The target is an ester cyclase from Bacteroidota.

Target sequence: MENKETNALMKLFVEFINTANPELADQLISQEAVFYVPGNPEPMVGPQGYLTIINMMRAGFPDVQWSPDQILIDNNKAAVRFTMKGTHGADFFGIPATQRSIEVKAMNFYSFENGKIIEEYGMPDLLGLLLQIGGKVSS

Starting minibinder sequence: NDDEEADLRLYKAMVRMARKAVEIYEFLVRLAGGEDEDEIRQDLLRALASDVFLQRFLSKSRALIRRFDAAVRRLLKDAGVEYDDEEVFGVN

The two are predicted to dock like this:
């Protein structure tokens, strides 16, 4: 895949994650794709697997949005640094809604095959998110 | 037994994730040409601190937790990544 094609796919992917559109999931994600999430020994699989991850986030943060700070592309591979923002509006990891705003970073790596995502590794600042909704330590 | 097997599976998955995180860090620094290295390093360290927290929270085996912590330290040392030990390993 050429860099221009990968860049176009990554822009559509950002739209997909910010809308949770299942038609975009089917368009962008291979049925065989694997997604590794922290704390789970088993990867999520396919478009349905990825939608489960997005909808879990949206369940706790209904207004969640990911903004790409930087997209780096090398042929069929892309790395993205995201800023994730949202409002803690419902239960998340056992923490009842606090209405606190969150802002955390994530670095995600994507591999493409036949114009679809085949693999993603995510490096979210989950600890930072949990600290923001569970309480802050004053300095 | 079943608890030990579950802990071992979690340990292996977390080591795989930590190793991949370092690979992604090295890839990003190479492609960015070093311009954003401090920010990329902080993103890596926050992700690894989250992994350390989760392993300690989810694991029932102190021996596997110690092995995991050692694996993370080795990965950071081998990659030449500077870090504050408390920043990565001091959070519970």
């Amino acid at each position: 895949m050429e860099n221009k094609e990968t860049n176009a796919l990554m822009k559509l992917f950002v739209e997909f994650i910010n809308t949770a559109n299942p038609e975009l999931a089917d368009q962008l994600i291979s049925q065989e794709a694997v997604f590794y999430v922290p704390g789970n020994p088993e990867p999520m699989v396919g478009p349905q697997g990825y939608l489960t991850i997005i909808n879990m986030m949206r369940a706790g943060f209904p207004d969640v949005q990911w903004s790409p700070d930087q997209i780096l592309i090398d042929n069929n591979k892309a790395a993205v640094r995201f800023t994730m923002k949202g409002t803690h509006g419902a239960d998340f990891f056992g923490i009842p809604a606090t209405q606190r705003s969150i802002e955390v970073k994530a670095m995600n790596f994507y591999s493409f095959e036949n114009g679809k995502i085949i693999e993603e590794y995510g490096m979210p600042d989950l600890l930072g998110l949990l600290l923001q909704i569970g309480g802050k330590v004053s300095s | 037994n079943d608890d030990e097997e579950a802990d071992l599976r979690l340990y292996k998955a977390m080591v795989r994730m930590a190793r991949k995180a370092v690979e992604i860090y090295e890839f990003l620094v190479r492609l960015a040409g070093g311009e954003d290295e401090d920010e990329i390093r902080q993103d890596l360290l926050r992700a690894l601190a989250s992994d350390v927290f989760l392993q300690r929270f989810l694991s029932k085996s102190r021996a596997l937790i110690r092995r995991f912590d050692a694996a993370v330290r080795r990965l950071l040392k081998d990659a030449g990544v500077e870090y504050d030990d408390e920043e990565v390993f001091g959070v519970n």

All structures and binding changes here were computed by a predictive model, not measured.

## Candidate 1: M14W and D43W

Binder Met14, on helix 1, grazed target Gly39, while Asp43, on helix 2, formed a salt bridge with target Arg81 and touched Met107. For binding, these substitutions were predicted to be harmful. Trp14 lay against the target's Pro38 and Gly39, and Trp43 against its Lys105 and Met107. Contacts elsewhere disappeared, suggesting that the bulky rings disturbed the fit.

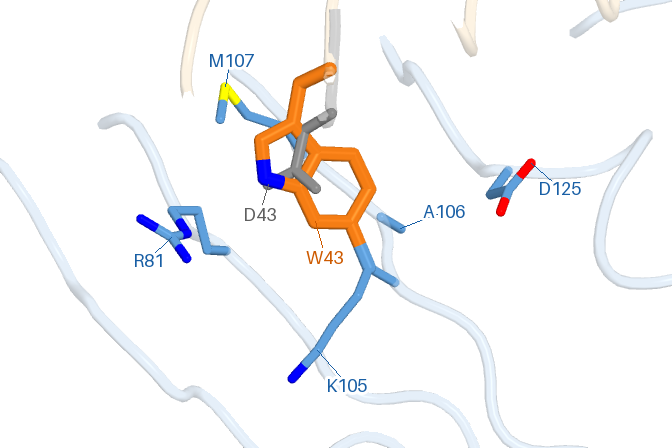
D43W near target Arg81, Lys105 and Met107, with the old side chain gray, the new one orange and target residues blue. Here and below, any dashes link polar atoms that lie close in one sampled model; a bond that most other predictions lack is treated as absent in the text.

## Candidate 2: R46K

Binder Arg46, on helix 2, rested against target Asp125. Judged against the best design so far, lysine conferred greatly diminished predicted binding. The binder could not be placed reliably. Both residues are positive, so arginine's reach and broad guanidinium group may have mattered.

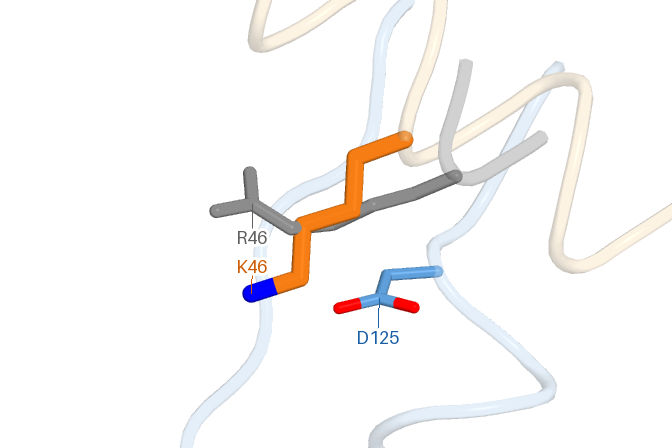
R46K with target Asp125.

## Candidate 3: A13S and D43L

Binder Ala13 touched target Pro41, and Asp43 paired with target Arg81. Together, the substitutions were highly beneficial for predicted binding and were carried forward. Ser13 still touched Pro41, while Leu43 packed against the target's Arg81 and Lys105, whose long carbon stems plausibly suited a compact hydrophobic partner. Binder Asp36 picked up a salt bridge to Arg81. Neither substitution could be credited alone.

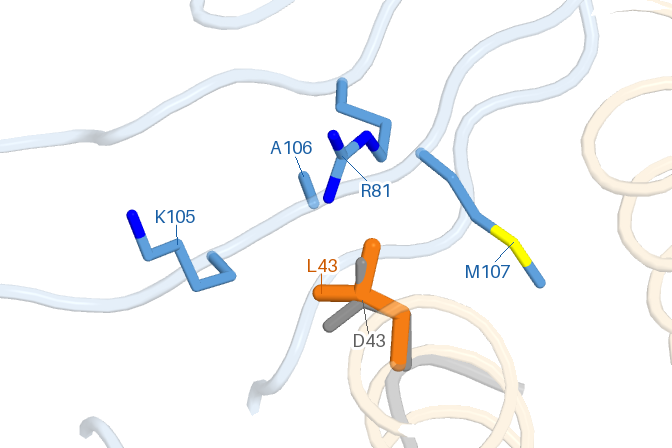
D43L near target Arg81, Lys105 and Met107.

## Candidate 4: L43N and S50R

Binder Leu43 lay against target Arg81 and Lys105, and Ser50 hydrogen-bonded to the backbone of target Leu126 and Leu127. This candidate was a far weaker predicted hit than the best design so far. Asn43 touched target Met107 instead, and Arg50 bonded to the target's Pro124 backbone. Lost hydrophobic packing or crowding by arginine could have been responsible.

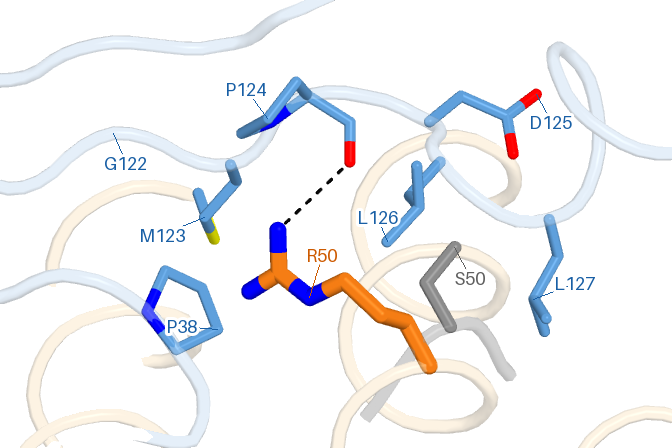
S50R near target Pro38, Pro124, Leu126 and Leu127.

## Candidate 5: S13H

Binder Ser13 sat against target Pro41. Swapped into the best design so far, histidine left predicted binding essentially unaltered and was not kept. It added hydrogen bonds to the backbone of target Val37 and Asn40, which perhaps only repaid the cost of displacing water.

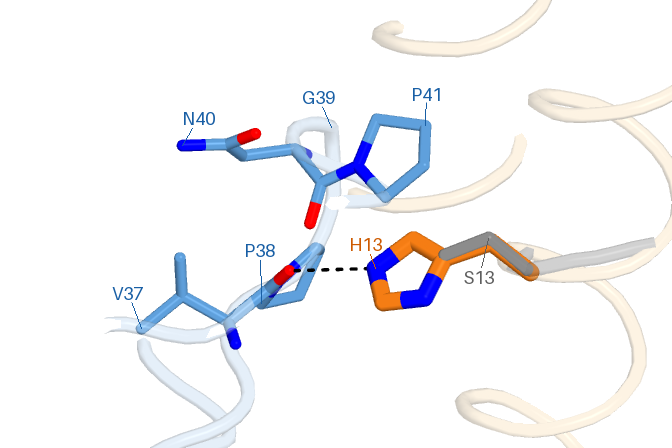
S13H beside target Val37, Asn40 and Pro41.

## Candidate 6: E39R

Binder Glu39, on helix 2, formed a salt bridge with target Arg81. The predicted binding outlook for this substitution was negative. Arg39 still touched Arg81, but an attractive pair had become neighboring positive charges, making repulsion the likely cause.

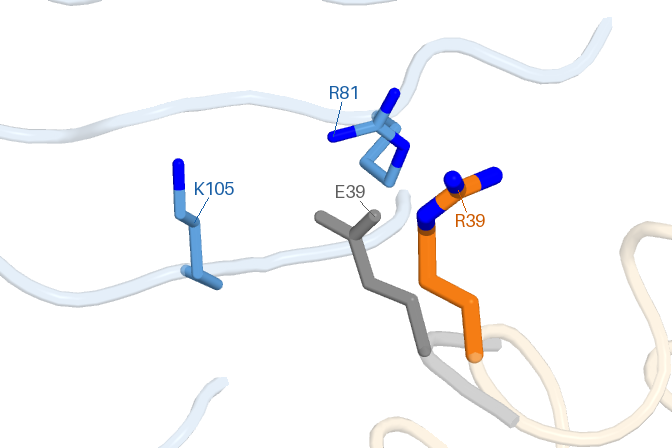
E39R near target Arg81 and Lys105.

## Candidate 7: K20F and L54W

Binder Lys20 lay along target Tyr121 and Met123, while Leu54 nestled among target Pro38, Phe93 and Leu126. For binding, the pair was predicted to be very harmful. Of those partners, Phe20 retained only Tyr121 and Trp54 only Leu126. Rigid rings apparently fitted less well than the chains they replaced.

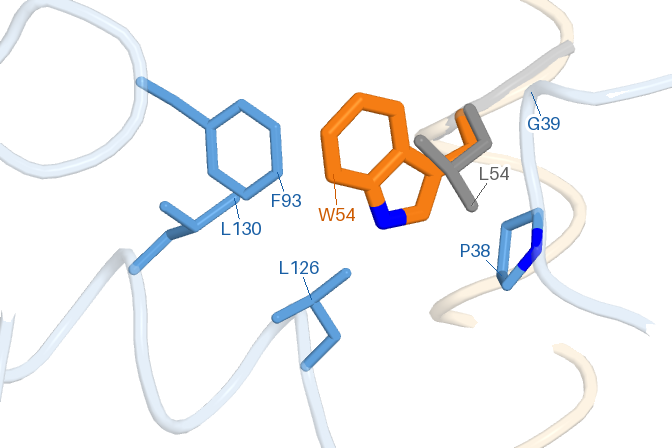
L54W among target Pro38, Phe93 and Leu126.

## Candidate 8: L10F and Y25L

Binder Leu10 touched target Gly39, whereas Tyr25, also on helix 1, had no lasting target contact. Judged against the best design so far, these substitutions diminished predicted binding. Phe10 stayed on Gly39 and Leu25 remained out of contact, but binder Met17 and Lys20 lost target Met123. The local contacts did not explain the decline.

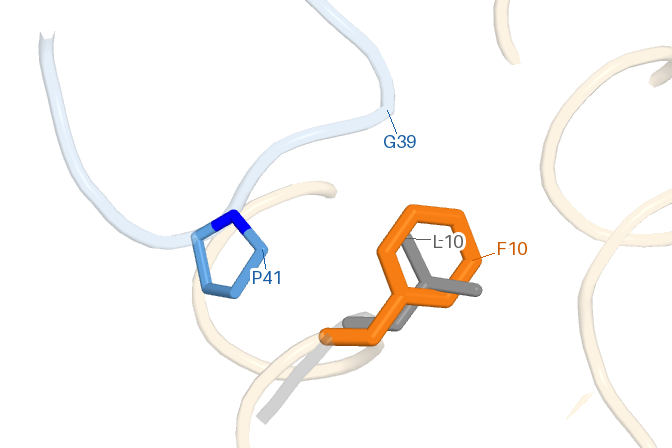
L10F near target Gly39 and Pro41.

## Candidate 9: L31V and A47Q

Binder Leu31 packed against target Leu72, and Ala47 against target Met123. The combination was detrimental to modelled binding. Val31 only skimmed the target's Leu72, Ile73 and Asp74, while Gln47 remained on Met123. Valine may have been too short, or glutamine too polar for its hydrophobic neighbor.

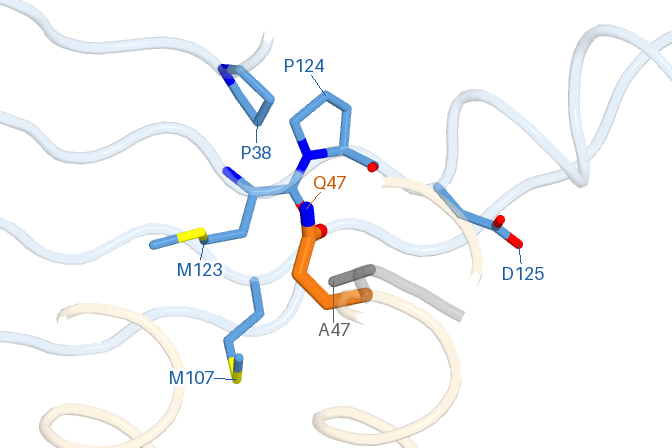
A47Q near target Met107 and Met123.

## Candidate 10: L10Q and A49L

Binder Leu10 rested on target Gly39, and Ala49 brushed target Leu127. This candidate was a weaker predicted hit than the best design so far. Leu49 settled against Leu127, but Gln10 loosened its hold on Gly39, and binder Met17 and Lys20 lost target Met123. Poorer packing along helix 1 possibly outweighed the gain.

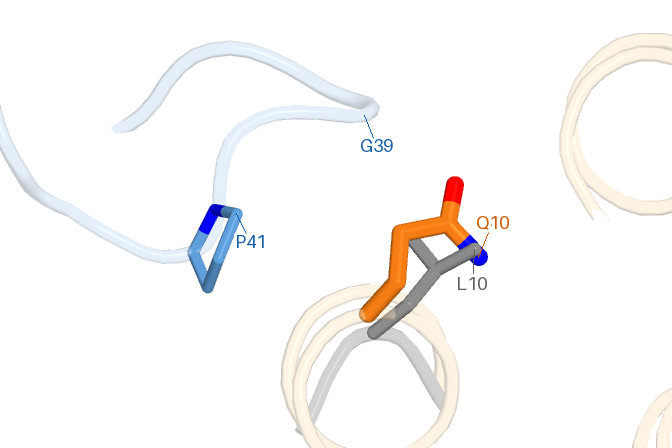
L10Q near target Gly39 and Pro41.

## Candidate 11: F53V and N92A

Binder Phe53 covered target Leu127 and Leu130, while the terminal Asn92 made no consistent contact. Swapped into the best design so far, the pair severely impaired predicted binding. Val53 left both leucines for target Val137, which Ala92 also grazed. Losing the ring's hydrophobic coverage seemed the likelier cause, although it was not tested alone.

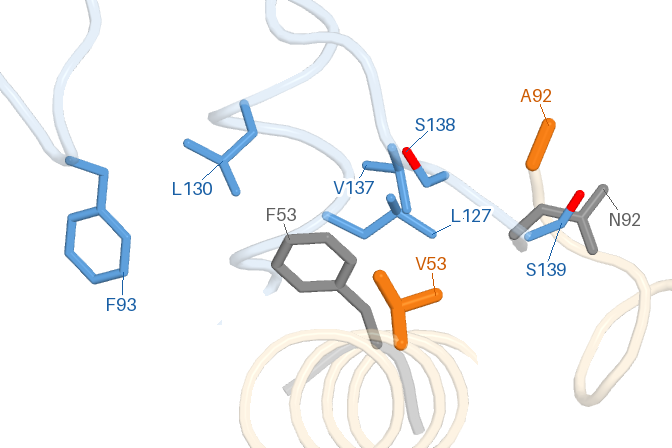
F53V and N92A with target Leu127, Leu130 and Val137.

## Candidate 12: L28M

Binder Leu28, on helix 1, touched target Ala79, Arg81 and Met107. The predicted binding outlook for methionine was positive, and the substitution was carried forward. Met28 kept those partners and also reached target Leu72. Its longer, flexible chain probably filled this patch of the target's strands better.

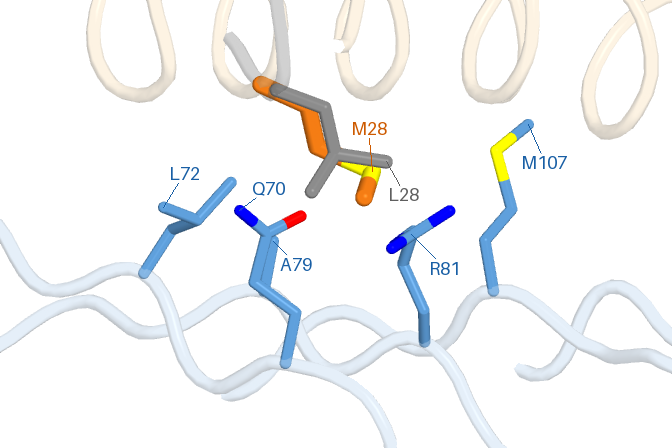
L28M among target Leu72, Ala79, Arg81 and Met107.

## Candidate 13: F27V and A49E

Binder Phe27 spanned target Asp74, Lys77, Ala79 and Phe109, and Ala49 lightly touched target Leu127. For binding, these substitutions were predicted to be very harmful. Val27 scarcely reached Phe109, while Glu49 placed a charge beside hydrophobic Leu127. The lost aromatic packing probably mattered, though glutamate may have contributed.

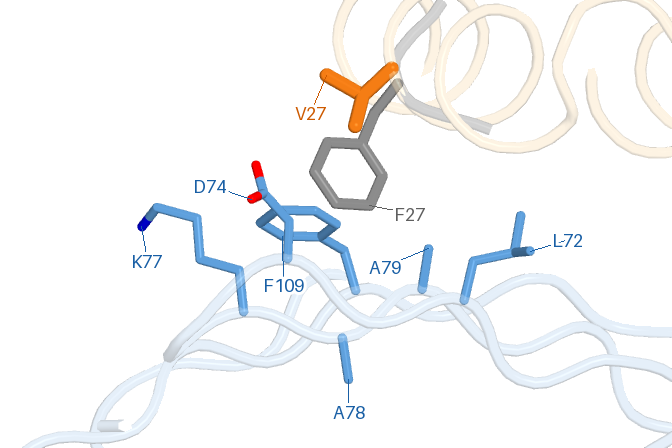
F27V near target Asp74, Lys77, Ala79 and Phe109.

## Candidate 14: A47V and D51L

Binder Ala47 touched target Met123, and Asp51 made only glancing contact with target Pro38. Judged against the best design so far, the pair conferred improved predicted binding and was carried forward. Val47 reached target Met107 as well as Met123, and Leu51 packed against Pro38. Both put more nonpolar surface against nonpolar partners, so either could have helped.

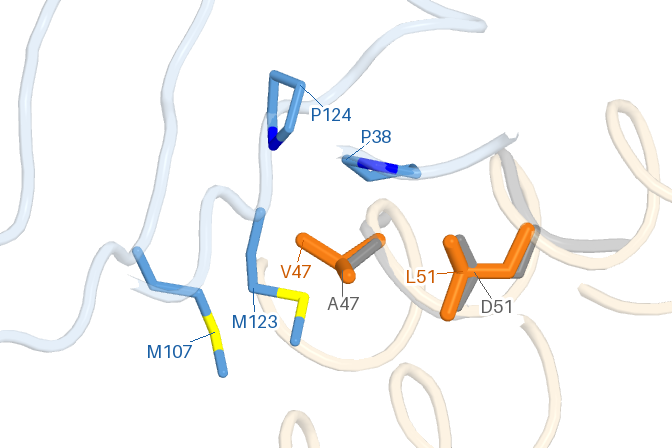
A47V and D51L near target Pro38, Met107 and Met123.

## Candidate 15: S50A and L58E

Binder Ser50 hydrogen-bonded to the backbone of target Leu126 and Leu127, and Leu58 touched target Gly39. For predicted binding, the substitutions were neutral, and they were not kept. Ala50 still packed against Leu126 without the hydrogen bonds, while Glu58 drifted out of contact. The lost interactions seemed dispensable, unless opposing effects canceled.

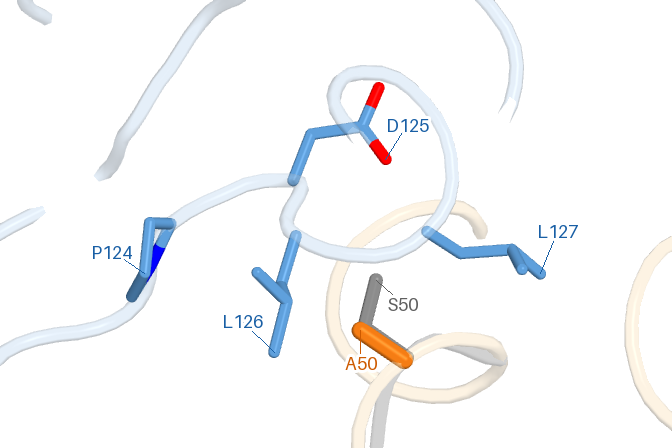
S50A beside target Leu126 and Leu127.

## Candidate 16: L10F and M14K

Binder Leu10 touched target Gly39, and Met14 lay against target Pro38. This candidate was a comparable predicted hit to the best design so far, which stayed in place. Phe10 skimmed the target's Gly39 and Pro41, while Lys14 retained Pro38, perhaps because its carbon stem could stand in for methionine.

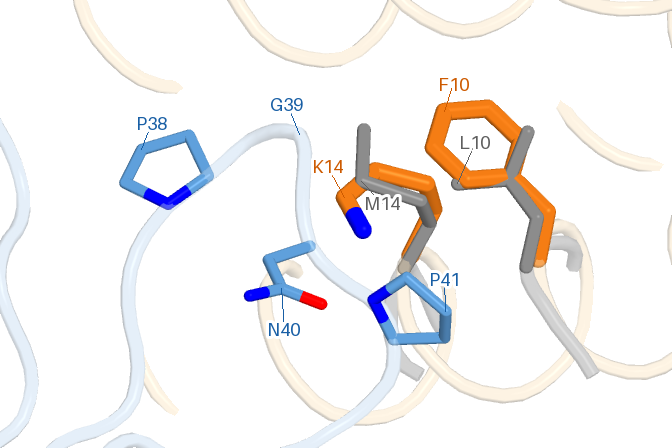
L10F and M14K along target Pro38, Gly39 and Pro41.

## The final design

Candidate 14 was the best overall, carrying A13S, L28M, D43L, A47V and D51L. Its interface was modelled with confidence, and its predicted binding was far better than the starting design's.

Final sequence: NDDEEADLRLYKSMVRMARKAVEIYEFMVRLAGGEDEDEIRQLLLRVLASLVFLQRFLSKSRALIRRFDAAVRRLLKDAGVEYDDEEVFGVN

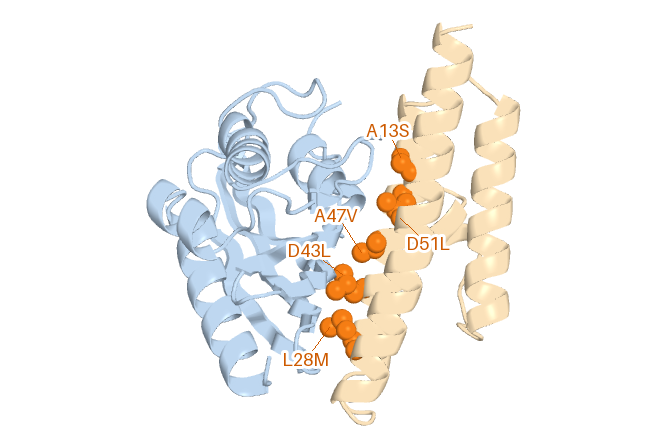
The final complex, with the target pale blue, the binder pale orange and side chains that differ from the start as orange spheres.

## What this target wants

The predictions favored close hydrophobic packing from both contacting helices. On binder helix 1, Met17, Lys20 and Ile24 lay around target Met123, aromatic Phe27 covered target Ala79 and Phe109, and flexible Met28 and Leu31 reached target Leu72. On binder helix 2, the preferred side chains were compact and nonpolar: Leu43 against target Arg81 and Lys105, Val47 against the target's methionines, and Leu51 and Leu54 against its Pro38. Binder Phe53 supplied a ring for target Leu127 and Leu130. Much of this evidence came from paired substitutions, leaving individual contributions uncertain.

Single substitutions supported acidic binder Glu39 opposite target Arg81, and arginine rather than lysine at binder position 46, opposite target Asp125. Binder positions 13 and 58 appeared more forgiving, and position 50 tolerated alanine.

The predictions argued against positive charge at binder position 39, shrinking the rings at 27 or 53, and putting bulky side chains at 43, 50 or 54.